# An antibody Fv against a Sandarakinorhabdus globin

The site on this globin from *Sandarakinorhabdus* sp. poses a problem of mixed chemistry. Acidic, basic and nonpolar side chains lie close together on its helices and adjoining loops, so a binder must cover hydrophobic surface while finding partners for the polar groups it buries. All structures and changes in binding described here are computed predictions, not laboratory measurements.

Target sequence: MTHRDALEASLELAIARNGDPQPAIYARLFALHPAMEAEFWRDTSGRIRGEMLARSFEMLPDLAAPHAPDGGQEIQGWGGAFLSTEAVTHEAYGIPRRVFADFLPIVAAVIRDSCGAGFTPAMAAAWNTVLARGLAVLAGLPMR

Starting Fv: VH: QVQLQQSGAELVRPGTSVKISCKASGYTSTNRYIGWVKQRPGHGLEWIGDIVLGNGSTNYNEKFKGKATLTADTSSSTAYMQLSSLTSEDSAVYFCATTRYLKSYWGQGTTLTVSS VL: DIQMTQSSSSFSVSLGDRTTITCKASEDIGGNLAWFQQKPGNAPRLLISGASNLQTGVPSRFSGSGSGKDYTLSITSLQTEDVATYYCQQKKNIQQTFGGGTKLEIK

Here is the predicted structure of the unmutated complex.
Amino acid sequence: MTHRDALEASLELAIARNGDPQPAIYARLFALHPAMEAEFWRDTSGRIRGEMLARSFEMLPDLAAPHAPDGGQEIQGWGGAFLSTEAVTHEAYGIPRRVFADFLPIVAAVIRDSCGAGFTPAMAAAWNTVLARGLAVLAGLPMR
Amino acid sequence: QVQLQQSGAELVRPGTSVKISCKASGYTSTNRYIGWVKQRPGHGLEWIGDIVLGNGSTNYNEKFKGKATLTADTSSSTAYMQLSSLTSEDSAVYFCATTRYLKSYWGQGTTLTVSS
Amino acid sequence: DIQMTQSSSSFSVSLGDRTTITCKASEDIGGNLAWFQQKPGNAPRLLISGASNLQTGVPSRFSGSGSGKDYTLSITSLQTEDVATYYCQQKKNIQQTFGGGTKLEIK
Repeated sequence: MTHRDALEASLELAIARNGDPQPAIYARLFALHPAMEAEFWRDTSGRIRGEMLARSFEMLPDLAAPHAPDGGQEIQGWGGAFLSTEAVTHEAYGIPRRVFADFLPIVAAVIRDSCGAGFTPAMAAAWNTVLARGLAVLAGLPMR
Repeated sequence: QVQLQQSGAELVRPGTSVKISCKASGYTSTNRYIGWVKQRPGHGLEWIGDIVLGNGSTNYNEKFKGKATLTADTSSSTAYMQLSSLTSEDSAVYFCATTRYLKSYWGQGTTLTVSS
Repeated sequence: DIQMTQSSSSFSVSLGDRTTITCKASEDIGGNLAWFQQKPGNAPRLLISGASNLQTGVPSRFSGSGSGKDYTLSITSLQTEDVATYYCQQKKNIQQTFGGGTKLEIK
């Protein structure tokens, strides 16, 4: 089972057992970053928050996958490029890079909790890889 | 594009059993969840249970334990629901459904008629 | 089990009007609430998950809100294609329950 497969399985199990994780994820994010709740004041329907999470679920499996197509130096895949772009774009609009660094661990924690006893060691390893790679992408971004 | 194709309508006698199938296509993985939902005329929707295709793990609504048995054939990406000891209360449309991330996909429904 | 109550079984509404459909849970479900649309002869269609997360391809005139036990689905400019039965659903702690449904009809 690849890290991509294990990560996808964790997302599916979490949603099957506890439904949409959006409310739990953003509740934790806003508890950690109360000022960010004010930044979402125009998102009265929750639509913007939902679109951000849906894109993350597309990104995360790709971020978990290996991206060394020539067998040499690992290159940034689509998931890493997407995270890079979103972090820079949102930072330009006043959302600190730290918020993205906290978002990924919060997502991982909510998914693990929603899986419960069904969260396997393979899923844990896949999420550890995703978190390490995500933080590395964010750490590699140029300062403003 | 995920698609769920269910077996055709069934007309059966009380006291018998029936097995309804749900074949998933368009998935790239075999560890997907298939949920089952009952809809009687005028009674809305009831969740029956779900099954994980990859490992056969099931969850049941307590009301359907002993009535419904969920199984899967991972190699054909097909989930099955067997309904036993049929009565007129089991006459309904039965749906299978799955979720891929935050999107929901439903089969076309299987009409079961239990008639003496 | 968590009971989901939709207090109105049907509404008659005019085209272009705003309408709301309510759903009440018997206990706090923490925003774990979905809205489905079902037309006769068809399977249900997911409109909204997580109380407020609008699904891709669903018109922006649909919105969801609520927290705790009380949730609403709003349609701000009713169209003829919105004539359907609407169900809420909760998935808290692996058990799932649907509301009884609310049918929208055109006057």

Numbering runs sequentially along each chain and follows no antibody scheme. Binder residues are labelled heavy or light, and all others belong to the target. Each design is made from and compared with the current lead, initially the starting Fv.

## Heavy CDR3 and the light-chain loops

The first design has isoleucine in place of heavy Leu102, which rests against Ile15 and Asp20, and asparagine in place of light Ser52, which hydrogen-bonds to the Ser45 backbone. Predicted affinity is far lower, and neither mutation is kept. The complex cannot be modelled reliably, and this pair alone does not reveal which change is responsible.

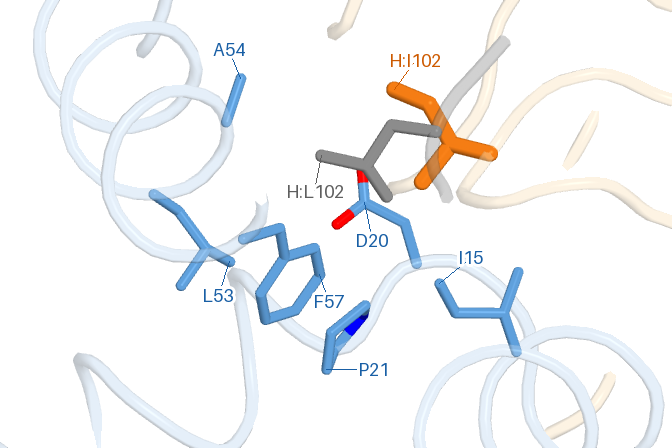
Isoleucine in place of heavy Leu102 near Ile15, Asp20 and Phe57, with the old side chain gray, the new one orange and target residues blue. These views use one predicted model apiece and draw its polar contacts as dashes; the text counts only contacts that most of the models share.

Next, histidine is tried in place of light Asn93, whose backbone hydrogen-bonds to Asn18. Predicted affinity is essentially unchanged, and the lead stays. The histidine only grazes Arg17, while the bond to Asn18 and the packing of light Ile94 against Arg17 disappear. Those contacts seem to contribute little.

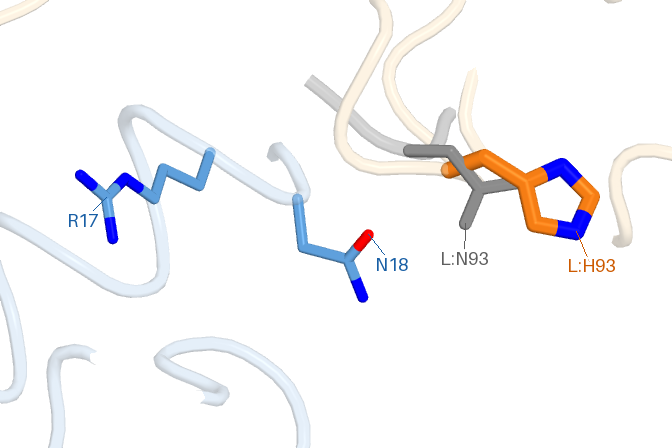
Histidine in place of light Asn93, with Arg17 and Asn18.

Another design combines serine in place of heavy Arg100, in marginal contact with Glu8 and Glu12, with isoleucine in place of heavy Leu102, beside Ile15 and Asp20. It is a much poorer predicted binder and is discarded. Its placement is uncertain. Removing a positive charge near glutamates could hurt, but the mutation shared with the first design is also a suspect.

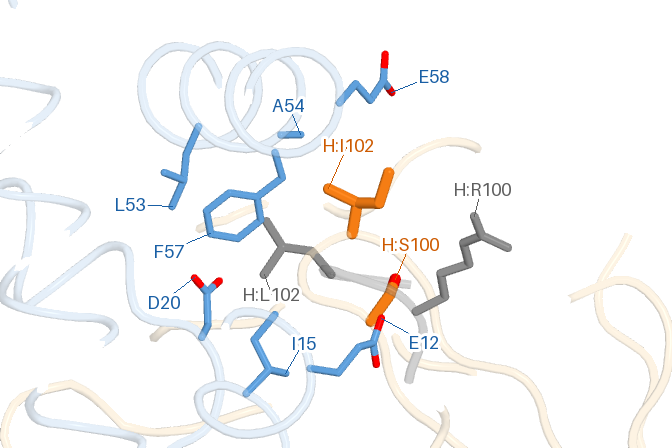
Serine in place of heavy Arg100 and isoleucine in place of heavy Leu102, laid onto the earlier pose near Glu12, Ile15, Asp20 and Glu58.

## The Glu8 to Asp20 face

Heavy Arg32 forms a salt bridge with Glu8 and lies against Glu12. Asparagine in its place is predicted to destabilize the complex and is not retained. No dependable binding geometry emerges. A short, neutral amide probably cannot replace the charge pairing that arginine supplies in this lead.

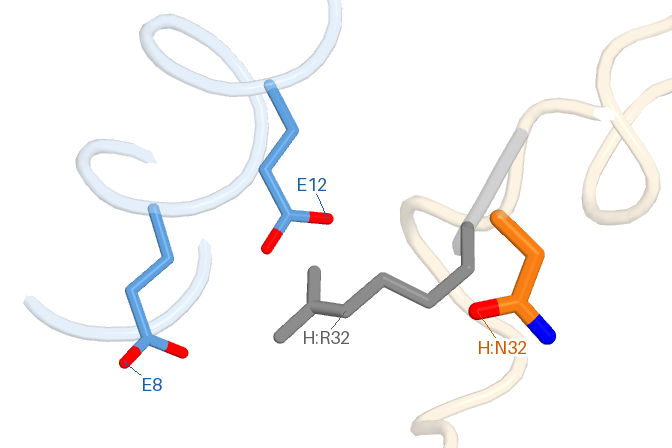
Asparagine in place of heavy Arg32, with Glu8 and Glu12.

Isoleucine in place of heavy Leu102, the residue against Ile15 and Asp20, is then tested alone. The predicted loss is large, so leucine stays. The model again finds no convincing arrangement, and this mutation is enough to account for both earlier paired losses, leaving their other mutations unjudged. The two residues have the same mass and similar hydrophobicity, which points to shape: isoleucine branches at the beta carbon and may crowd the loop or fit the target less well.

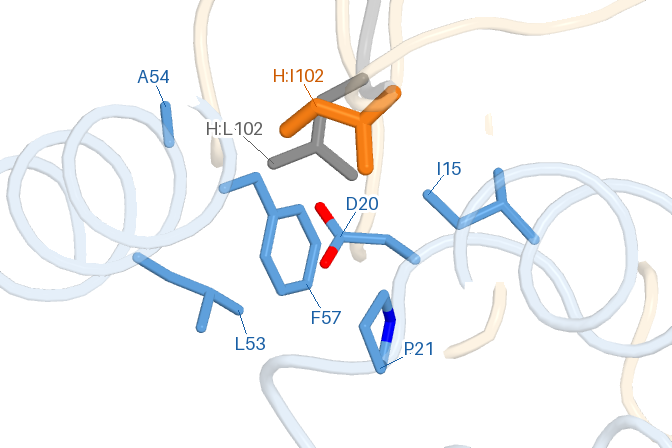
Isoleucine alone in place of heavy Leu102, with Ile15, Asp20, Leu53 and Phe57.

## Light CDR2 and the Ser45 loop

Light Leu54 only brushes Arg47. With phenylalanine in its place, predicted affinity stays about level, and the lead is unchanged. The ring makes no lasting contact with the target, suggesting that this position is peripheral.

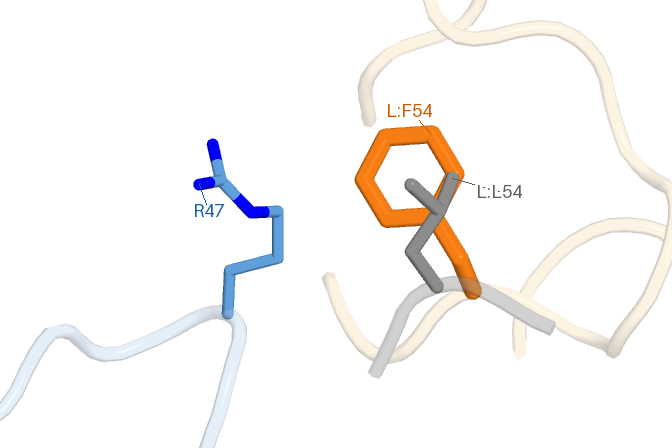
Phenylalanine in place of light Leu54, with Arg47.

A related design carries tyrosine in place of light Leu54, at the fringe of Arg47, and aspartate in place of light Ser52, the partner of the Ser45 backbone. The pair is predicted to destabilize the complex severely and is dropped. There is no trustworthy model of its contacts. Since position 54 tolerates phenylalanine, the new negative charge is the likelier cause, although neither mutation is isolated.

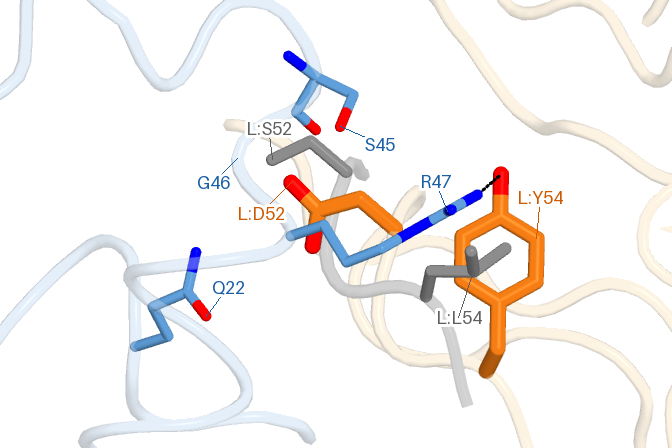
Aspartate in place of light Ser52 and tyrosine in place of light Leu54, with Gln22, Ser45 and Arg47.

## Heavy CDR2 and Arg17

Heavy Ser57 makes slight contact with Arg17. Tyrosine in its place gives a poorer predicted binder, which is set aside. The bound geometry is unresolved, but a bulky ring may be hard to accommodate here.

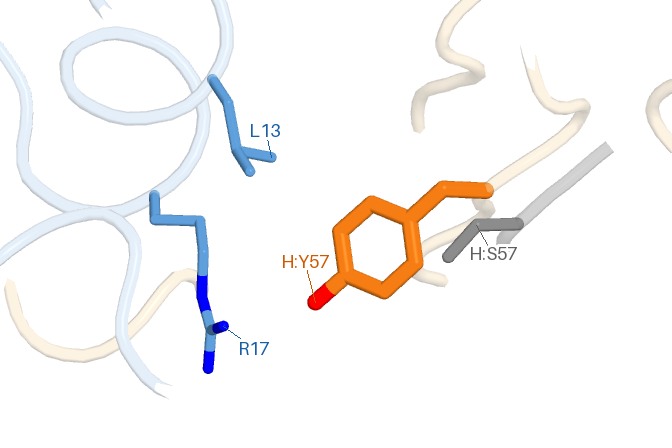
Tyrosine in place of heavy Ser57, with Leu13 and Arg17.

The following design has aspartate in place of heavy Ser57, at the same edge of Arg17. Predicted affinity is higher, and this becomes the current lead. The aspartate still only skims Arg17. Elsewhere, heavy Asn31 settles against Ala9, and light Ser52 loses its bond to Ser45. The direct contact does little to explain the gain, though a small acidic side chain plausibly benefits from the nearby positive charge.

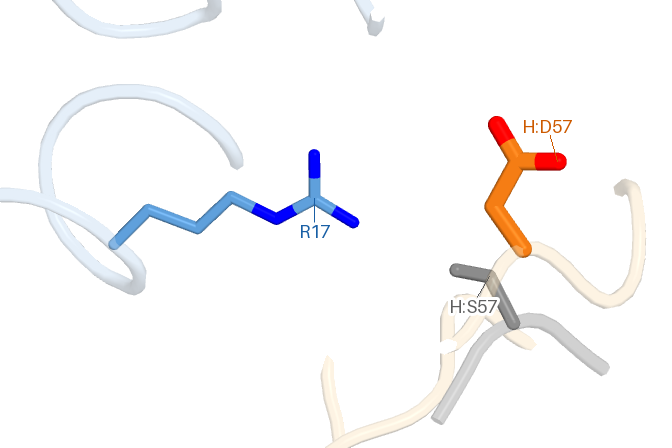
Aspartate in place of heavy Ser57, with Arg17.

## Around Glu12, Ile15 and Asn18

In this lead, heavy Thr99 lightly contacts Ile15 and Ala16, while heavy Leu102 lies against Ile15, Asp20 and Phe57. Isoleucine in place of heavy Thr99, together with valine in place of heavy Leu102, brings a predicted loss, and neither is carried forward. The docking is too uncertain to interpret. Valine is beta-branched like the isoleucine tried at position 102 and may fit poorly for the same reason, but the added bulk at position 99 could also contribute.

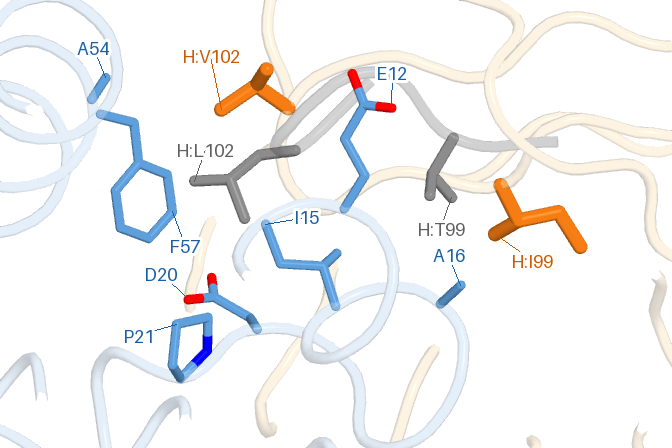
Isoleucine in place of heavy Thr99 and valine in place of heavy Leu102, laid onto the earlier pose near Ile15, Ala16, Asp20 and Phe57.

Heavy Arg32 now has only a glancing contact with Glu12. Proline in its place yields neither a predicted gain nor a loss, so the arginine remains. Proline has no steady partner on the target, and heavy Asn31 leaves Ala9. The contrast with asparagine may reflect the background: this lead has no salt bridge at position 32 to lose.

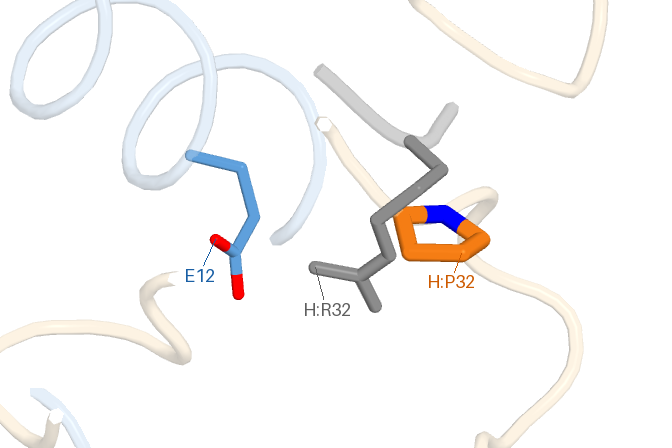
Proline in place of heavy Arg32, with Glu12.

Light Lys91 lies along Asn18 and Gly19. With serine in its place, predicted affinity is much lower, and the lysine is kept. The variant cannot be positioned with confidence. Serine probably lacks the reach to cover this loop, and the missing charge near Asp20 may also matter.

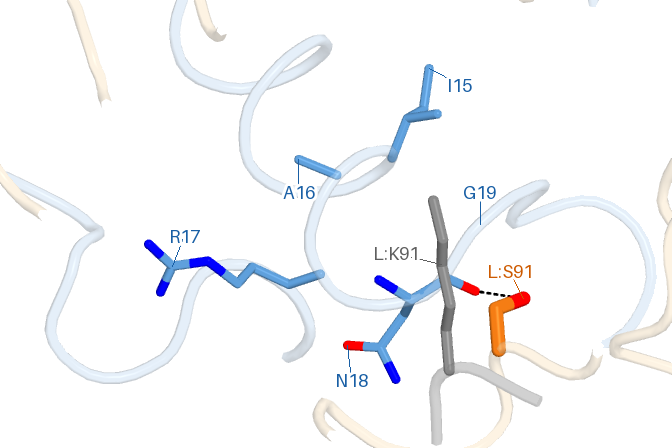
Serine in place of light Lys91, with Ala16, Asn18 and Gly19.

## The Glu8 helix and the Asn18 loop

Heavy Tyr101 hydrogen-bonds to Glu8 and leans on Phe57. Arginine in its place is predicted to stabilize the complex, and the design becomes the current lead. The Fv shifts on the target, with the arginine forming a salt bridge to Glu8 and a hydrogen bond from its backbone to Glu12. Heavy Arg32 regains its bridge to Glu8, and heavy Ser29 and heavy Asn31 meet Met1. In exchange, heavy Asn31 leaves Ala9, and heavy Leu102 draws away from Ile15 and Asp20. Charge pairing on the acidic helix apparently outweighs these losses and the proximity of the like-charged Arg4.

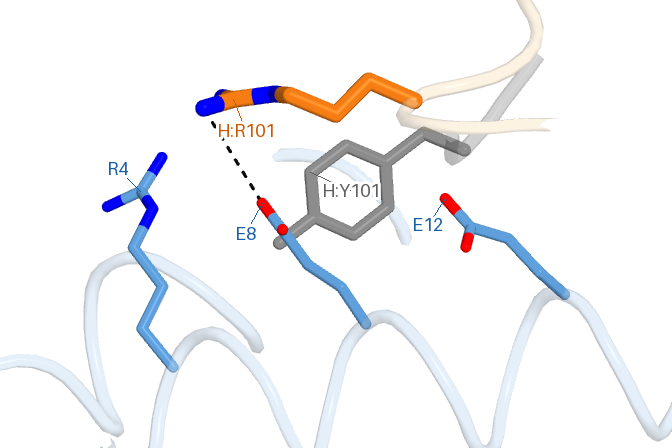
Arginine in place of heavy Tyr101, with the old binder laid onto the new pose near Arg4, Glu8 and Glu12.

Heavy Tyr33 covers Glu12, Leu13 and Ala16, and light Asn32 hydrogen-bonds to the Asp20 backbone. A design with valine in place of heavy Tyr33 and arginine in place of light Asn32 is a far better predicted binder and takes over as the current lead. The Fv moves again. Valine keeps the contacts with Leu13 and Ala16, while the arginine lies along Asn18 and hydrogen-bonds to its backbone, its side chain and Ser114. Heavy Asp50 reaches Arg17, heavy Arg101 meets Phe57, and heavy Asn31 returns to Ala9, but the Met1 contacts and the heavy Arg32 salt bridge are lost. A compact nonpolar residue may allow a closer approach while a long hydrogen-bond donor secures the loop, although the two effects cannot be separated.

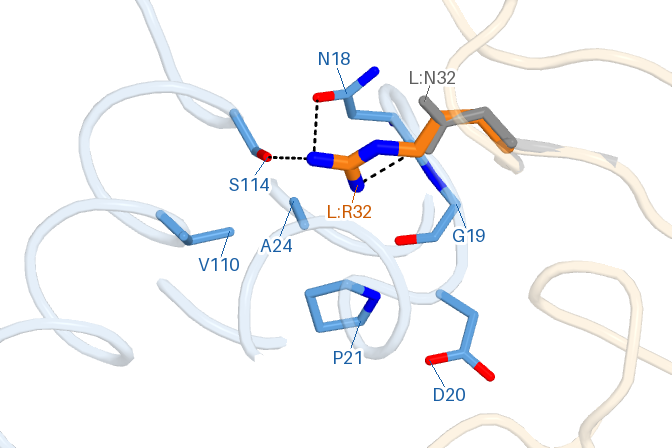
Arginine in place of light Asn32, with the old binder laid onto the new pose near Asn18, Asp20 and Ser114.

## The resulting interface

That design is the best overall, with a confidently modelled interface and far higher predicted affinity than the starting Fv. Its mutations give it heavy Val33, heavy Asp57, heavy Arg101 and light Arg32.

Final Fv: VH: QVQLQQSGAELVRPGTSVKISCKASGYTSTNRVIGWVKQRPGHGLEWIGDIVLGNGDTNYNEKFKGKATLTADTSSSTAYMQLSSLTSEDSAVYFCATTRRLKSYWGQGTTLTVSS VL: DIQMTQSSSSFSVSLGDRTTITCKASEDIGGRLAWFQQKPGNAPRLLISGASNLQTGVPSRFSGSGSGKDYTLSITSLQTEDVATYYCQQKKNIQQTFGGGTKLEIK

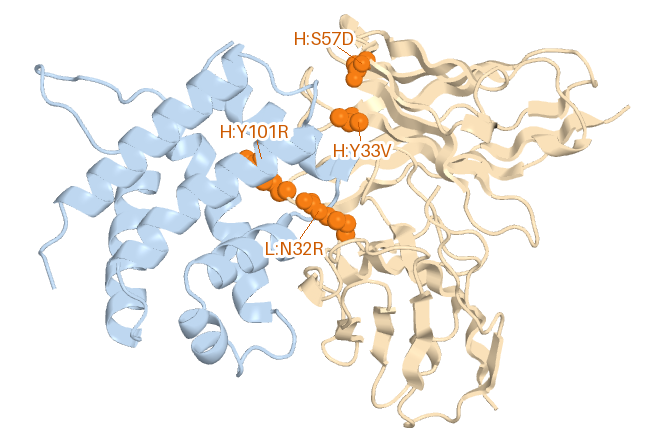
The final complex, with the target pale blue, the binder pale orange and side chains that differ from the start as orange spheres.

The predictions favor matching the site's charges patch by patch. In the final model, heavy Arg100 and heavy Arg101 pair with Glu8, and the latter also bridges to Glu58. Arg17 takes acidic partners, heavy Asp50 and heavy Asp57. Between these patches, the models favor leucine at heavy 102, against Ile15, Asp20 and Phe57, and accommodate a small nonpolar residue at heavy 33, over Leu13 and Ala16.

Around Asn18, they favor long, basic side chains at light 91 and light 32, though the latter was tested only alongside heavy Val33. Small polar residues, light Ser49 and light Asn53, supply hydrogen bonds to Asp20. The predictions argue against beta-branching at heavy 102, a bulky ring at heavy 57, a short side chain at light 91 and, less certainly, an acid at light 52. The mutations tried singly at light 54 and light 93 offer no predicted advantage.